Minibinder variants against bacterial 5-carboxymethyl-2-hydroxymuconate isomerase

Target sequence: MPHLVIEYSANLVGFDPQTTLNHANQMLDAVGLFQEIDIKSRALACPVFQVGLADSGRGFMHARLALMPGRTPQQKSDVSQGLLHVLRQALPVLPQLHVQLSVELYELDASCYAKESMLGGEPMGN

Starting binder: MSPDEREEMARAEEFMRFLVGIHRRYADAFGLNREQADQKALRVGKRIVGRDTAERAFAKVLAE

All structures and outcomes described here are computed predictions, and none has been checked by experiment.

Step 1. Val44→Trp enlarges a residue on the binder's second helix that rests against target Ala30. Predicted binding is reduced, so the starting design remains the running best. The tryptophan lies against target Gln26 instead, while binder Ile22 loses target Val31 and binder Tyr26 gains a hydrogen bond to target Asp78. The bulky ring probably shifts how the binder sits.

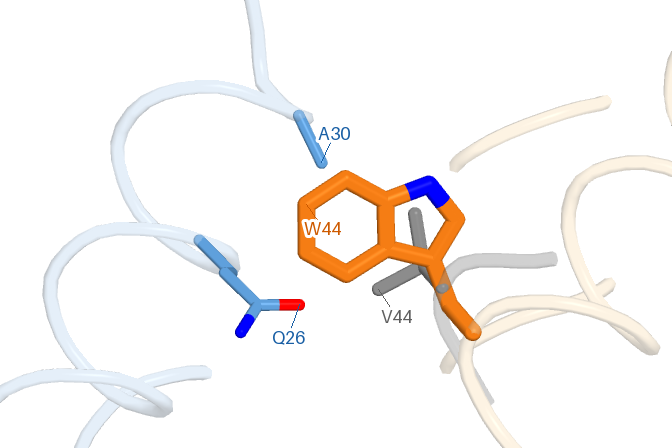
Val44→Trp, with the old side chain in gray, the new one in orange, and target Gln26 and Ala30 in blue. Dashes in these pictures mark polar contacts in a single prediction; the text counts only contacts that most of the models share.

Step 2. Ala12→Thr + Phe18→Lys alters the first helix, where Ala12 grazes target Gln89 and Phe18 covers target Asp78, Gln81, Gly82 and His85. The pair is predicted to be strongly deleterious, and no reliable complex emerges. Putting a charge where a ring lay flat over glycine is a plausible cause, although the two replacements are not separated.

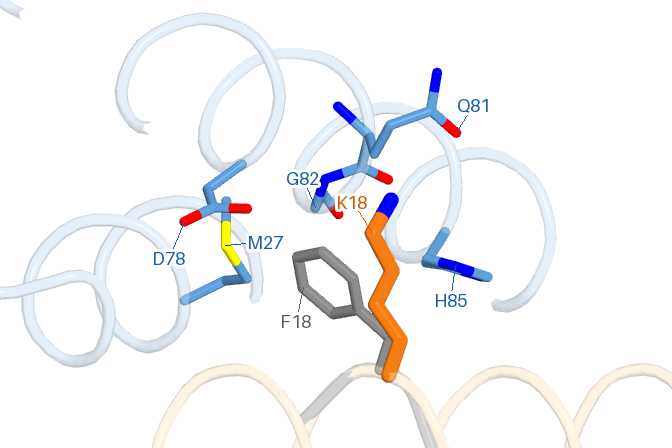
Phe18→Lys, overlaid on the earlier design's pose, with target Met27, Asp78, Gln81, Gly82 and His85.

Step 3. Ile48→Val trims a second-helix side chain that leans on target His23. Predicted binding is reduced, and isoleucine stays. Valine still reaches the same histidine, so the contacts offer no clear explanation; it may simply fill the space less well.

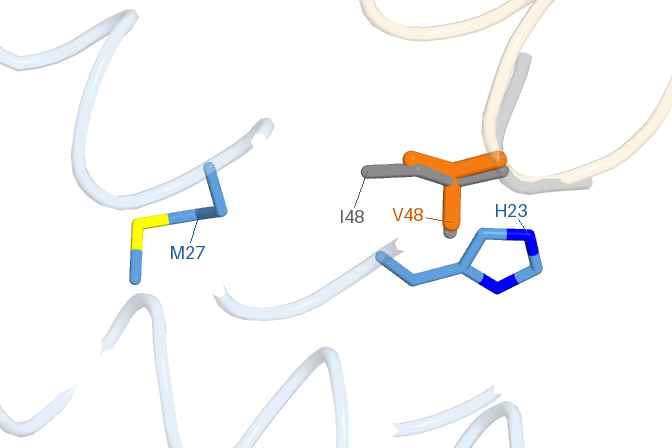
Ile48→Val beside target His23 and Met27.

Step 4. Glu14→Arg reverses the charge of a first-helix residue that forms a salt bridge with target Arg88. Predicted binding is sharply reduced, and the binder cannot be placed with confidence. Repulsion is a likely reason, since binder Arg11 already holds a positive charge near that target arginine.

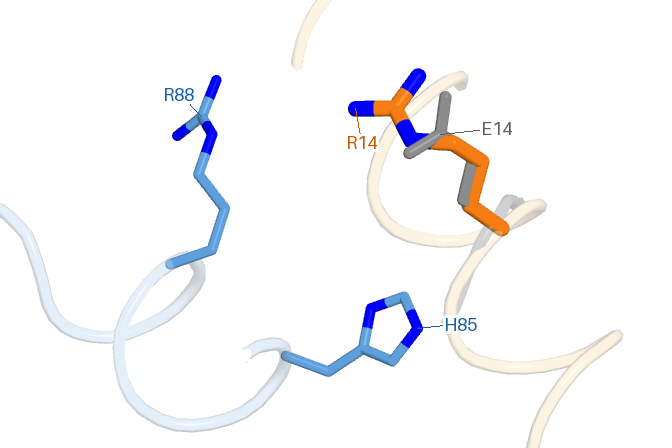
Glu14→Arg with target His85 and Arg88.

Step 5. Phe18→Ala + Val49→Ile removes the ring lying over target Gly82 and its neighbours, and enlarges a second-helix contact with target Gln89. The combination is predicted to be highly deleterious and gives no dependable bound structure. Loss of the ring's broad packing surface would fit both this result and step 2, though Ile49 may contribute.

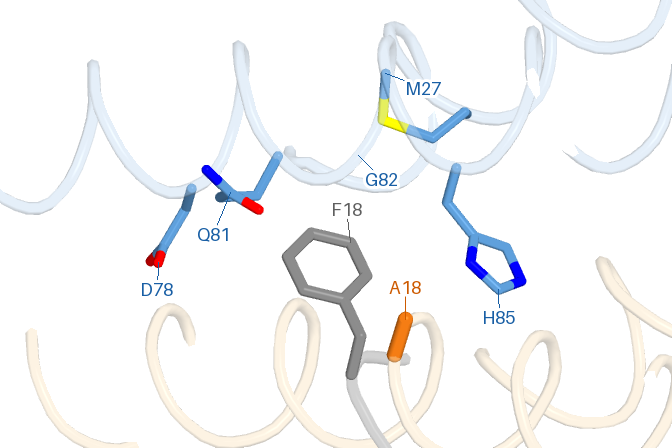
Phe18→Ala with target Met27, Asp78, Gln81, Gly82 and His85.

Step 6. Arg25→His replaces a first-helix residue that lies along target Gln74 and forms a salt bridge with target Asp78. Predicted binding is greatly reduced, leaving the binder's position uncertain. Histidine is shorter and mostly uncharged, so it probably cannot supply the reach or the charge this site needs.

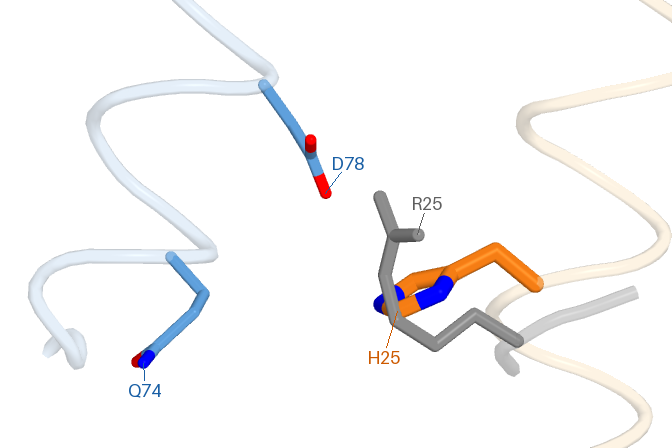
Arg25→His near target Gln74 and Asp78.

Step 7. Ile22→Met changes a first-helix residue touching target Val31 and Asp78. Predicted binding is greatly improved, and this variant becomes the running best. Methionine keeps both contacts and adds target Met27 and Ala30. Binder Phe18 and Leu19 now also meet target Met27, and binder Tyr26 hydrogen-bonds to target Asp78. The longer, unbranched chain appears to settle into the hydrophobic surface between the target's helices better than isoleucine does.

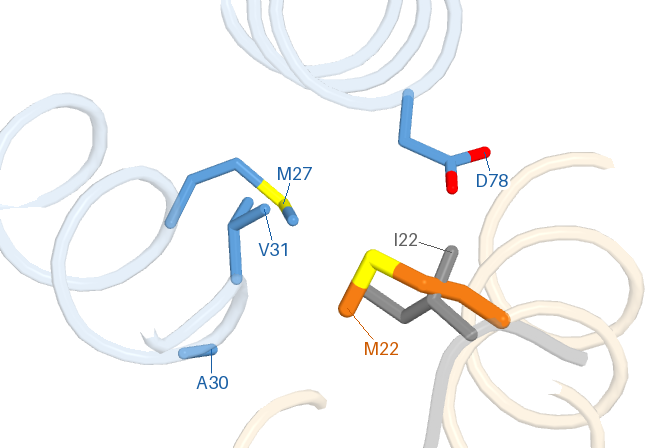
Ile22→Met among target Met27, Ala30, Val31 and Asp78.

Step 8. Tyr26→Asn shrinks a first-helix residue that both presses against and hydrogen-bonds to target Asp78. The replacement is predicted to be beneficial and joins Met22 in the running best. Asparagine only brushes the aspartate in this model, so the contacts do not account for the gain. A smaller side chain might ease crowding beside binder Met22 and Arg25.

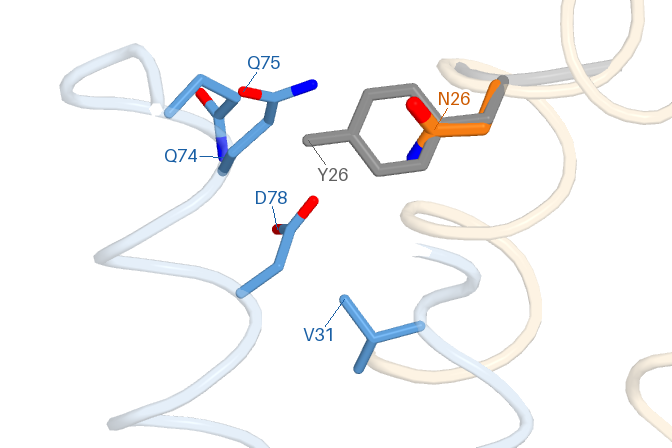
Tyr26→Asn with target Val31, Gln74, Gln75 and Asp78.

Step 9. Arg47→Lys keeps the positive charge at a second-helix position resting on target Gln26. Predicted binding is essentially unchanged, and arginine is retained. Lysine makes the same contact, while binder Ile48 picks up target Gln26 and Met27 without evident benefit. The arginine's guanidinium group seems dispensable here.

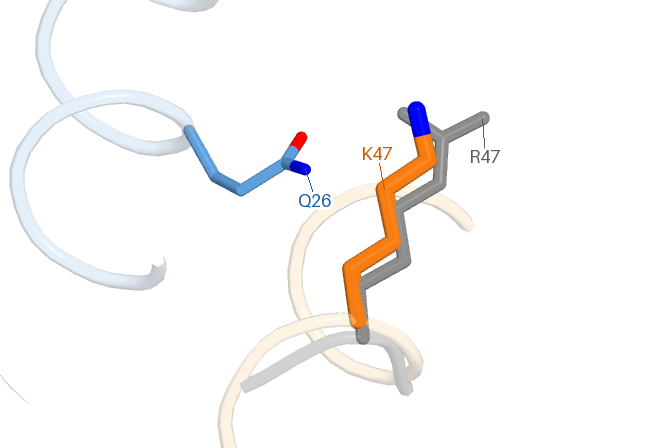
Arg47→Lys beside target Gln26.

Step 10. His23→Phe, on the binder's first helix, replaces a residue that only skims target Ala30. The effect is predicted to be neutral, so the running best stands. Phenylalanine does settle against the alanine, but so small a patch may have little to offer.

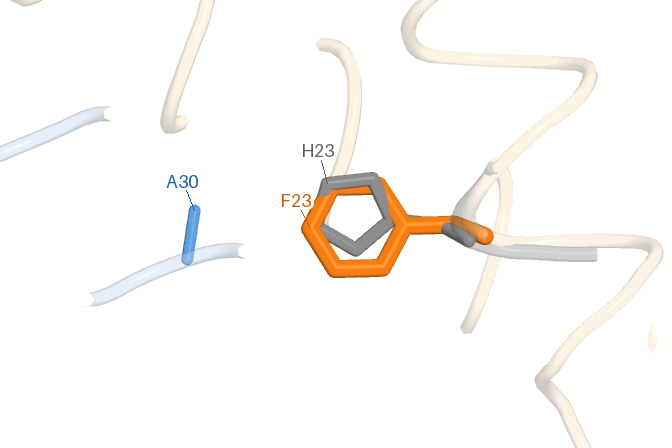
Binder His23→Phe next to target Ala30.

Step 11. Glu14→Asp shortens the acidic side chain paired with target Arg88. This leaves predicted binding about unchanged, and glutamate stays. Aspartate preserves the salt bridge, presumably because the flexible arginine can accommodate either length.

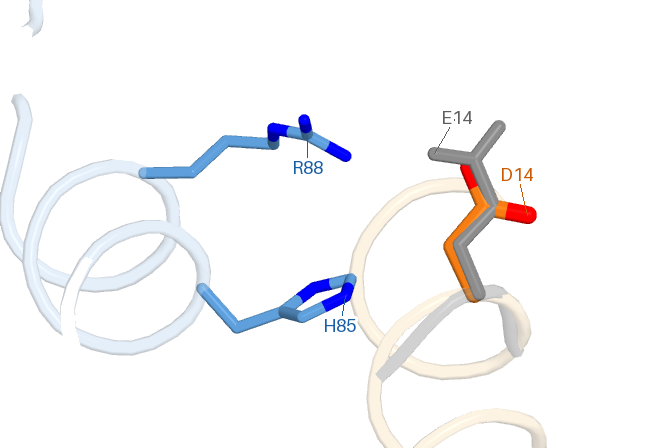
Glu14→Asp with target His85 and Arg88.

Step 12. Arg11→Gln removes a positive charge lying against target Arg88, at a residue whose backbone hydrogen-bonds to target Gln89. It is predicted to be neutral and is not carried forward. Glutamine keeps the packing and the hydrogen bond without the like-charge pairing, which suggests that this particular pairing costs little.

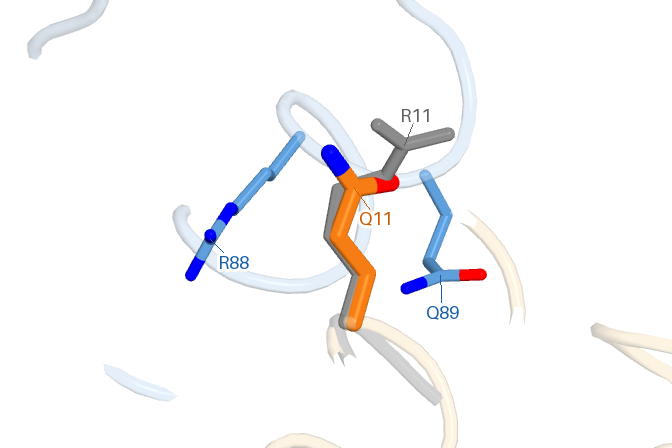
Arg11→Gln near target Arg88 and Gln89.

Step 13. Arg47→Asn puts a short amide in place of the arginine touching target Gln26. Predicted binding is effectively unchanged, as is the running best. Asparagine keeps the contact and adds a hydrogen bond to the glutamine, which may do little more than replace bonds to water.

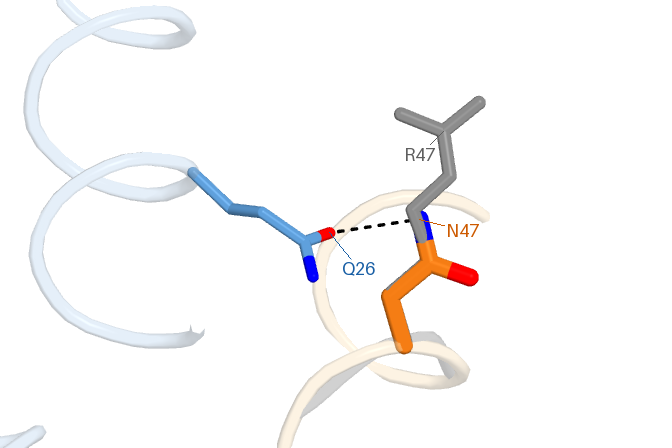
Arg47→Asn beside target Gln26.

Step 14. Ala12→Asn adds a polar group where alanine scarcely reaches target Gln89. The replacement is predicted to be neutral, and alanine remains. Asparagine hydrogen-bonds to that glutamine, but binder Arg11 trades its own backbone bond there for packing, and binder Met22 loses target Met27. Gains and losses may cancel.

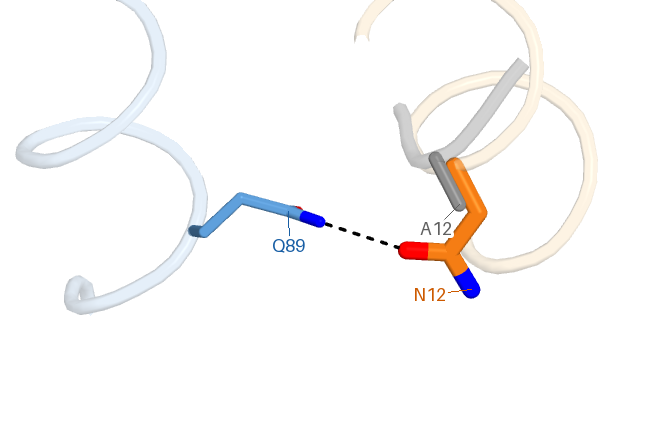
Ala12→Asn next to target Gln89.

Step 15. Glu7→Val + Glu8→Tyr replaces two acidic residues early in the first helix, neither in lasting contact with the target. Predicted binding is improved, and both enter the running best. Both new side chains meet Val93 in a target loop, and Tyr8 hydrogen-bonds to that valine's backbone and, through its own backbone, to target Gln89. Nearby, the backbone bond from binder Arg11 to that glutamine passes to binder Ala12, binder Phe15 exchanges target Gln89 for Val86, and binder Glu14 loses its salt bridge. Covering the hydrophobic loop probably explains the gain, but neither replacement can be credited alone.

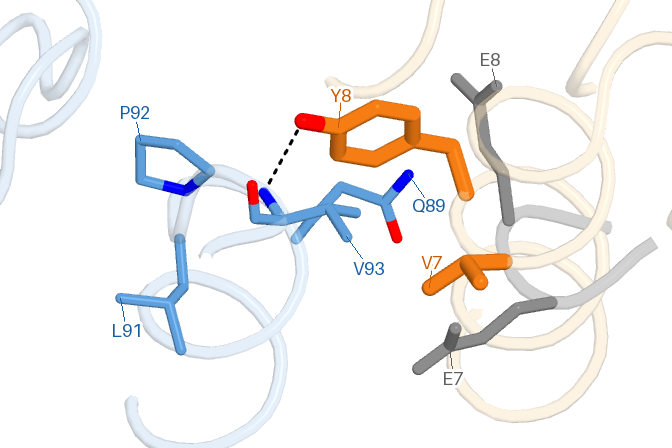
Glu7→Val + Glu8→Tyr with target Gln89, Leu91, Pro92 and Val93.

Step 16. Glu14→Phe removes an acid that now makes only glancing contact with target His85 and Arg88. Predicted binding is about unchanged, so glutamate is kept. The ring lies against target His85. Evidently this design does not need a negative charge here, which supports repulsion as the explanation for step 4.

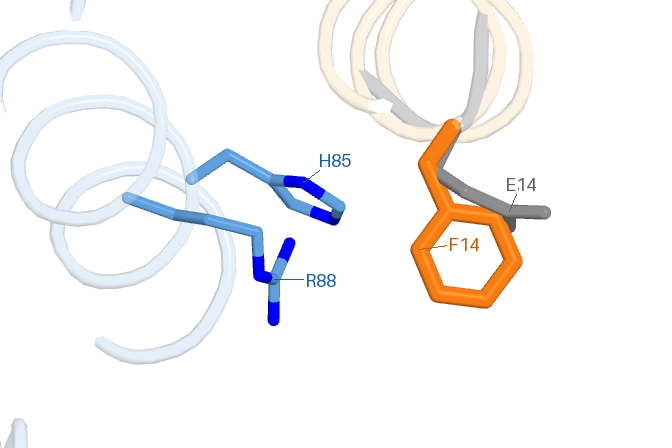
Glu14→Phe with target His85 and Arg88.

Step 17. Tyr8→His + Phe18→Leu changes the ring that holds target Val93 and the one spanning target Met27, Asp78, Gln81, Gly82 and His85. Together they are predicted to be deleterious, and neither is kept. His8 retains the backbone bond to target Gln89 but lets go of Val93, and Leu18 no longer reaches target Met27 or Asp78. Binder Glu14 regains its salt bridge, while binder Asn26 loses a hydrogen bond that it makes to target Asp78 in the running best. Both smaller side chains cover less of the target, so either could be responsible.

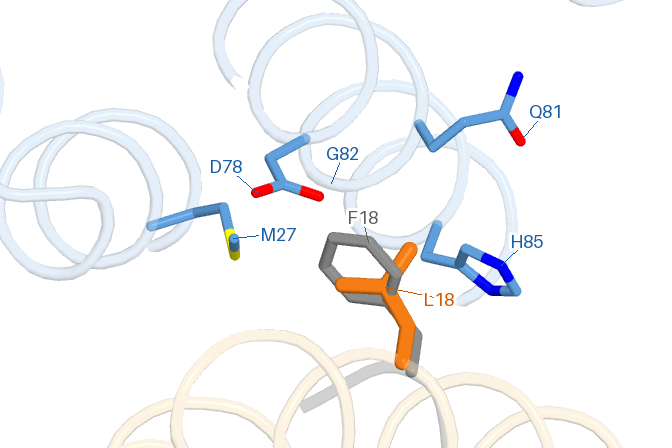
Phe18→Leu with target Met27, Asp78, Gln81, Gly82 and His85.

Step 18. Ala12→Tyr + Val49→Asn alters two partners of target Gln89: the alanine bonds to it through the backbone, and the valine rests against it. Predicted binding is reduced, and the running best is retained. Tyr12 packs against the glutamine and Asn49 hydrogen-bonds to it, but binder Tyr8 loses its bond there, and binder Phe18 and Leu19 both leave target Met27. The binder seems to shift off its hydrophobic seat, which a new bond from binder Lys40 to the backbone of target Ala30 does not offset. Each replacement's share is unresolved.

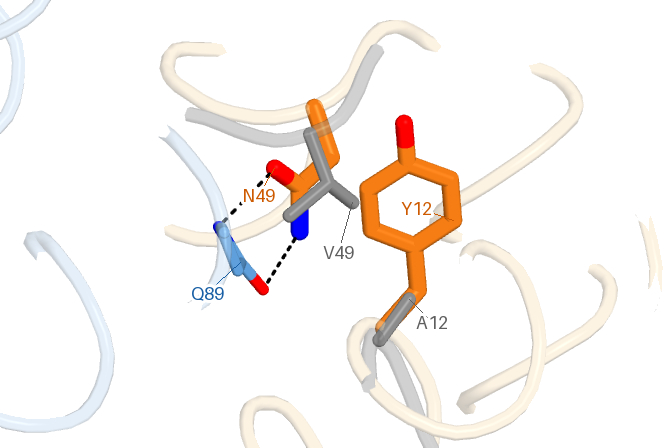
Ala12→Tyr + Val49→Asn around target Gln89.

The best design overall carries Glu7→Val + Glu8→Tyr + Ile22→Met + Tyr26→Asn. Its interface is modelled with confidence, and its predicted binding is greatly improved over the start.

Final binder: MSPDERVYMARAEEFMRFLVGMHRRNADAFGLNREQADQKALRVGKRIVGRDTAERAFAKVLAE

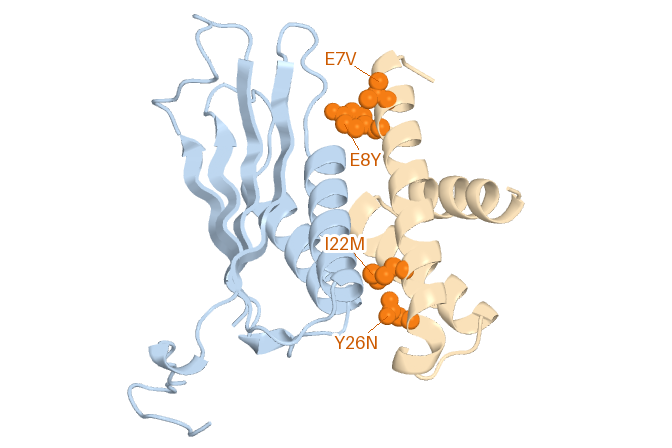
The whole final complex, with the target in pale blue, the binder in pale orange, and side chains that differ from the start as orange spheres.

For this target, the predictions favor a hydrophobic first-helix face of Phe15, Phe18, Leu19 and Met22 gathered around target Met27. A long, flexible side chain at binder position 22 gives the clearest gain. An aromatic ring appears preferred at 18, although it is only ever replaced alongside another residue. At one end of this face, the models favor Arg25 paired with target Asp78 and a small polar neighbour at 26. At the other, they favor Val7 and Tyr8 together against target Val93.

On the binder's second helix, the predictions prefer valine to tryptophan at 44 and isoleucine to valine at 48. Binder positions 11, 23 and 47 tolerate the alternatives tried, and 14 accepts an acid or a neutral ring. Extra hydrogen bonds to the target's glutamines bring no predicted benefit on their own. The changes to avoid are a positive charge at 14, loss of the arginine at 25, great bulk at 44 and, most likely, anything that loosens the packing around target Met27.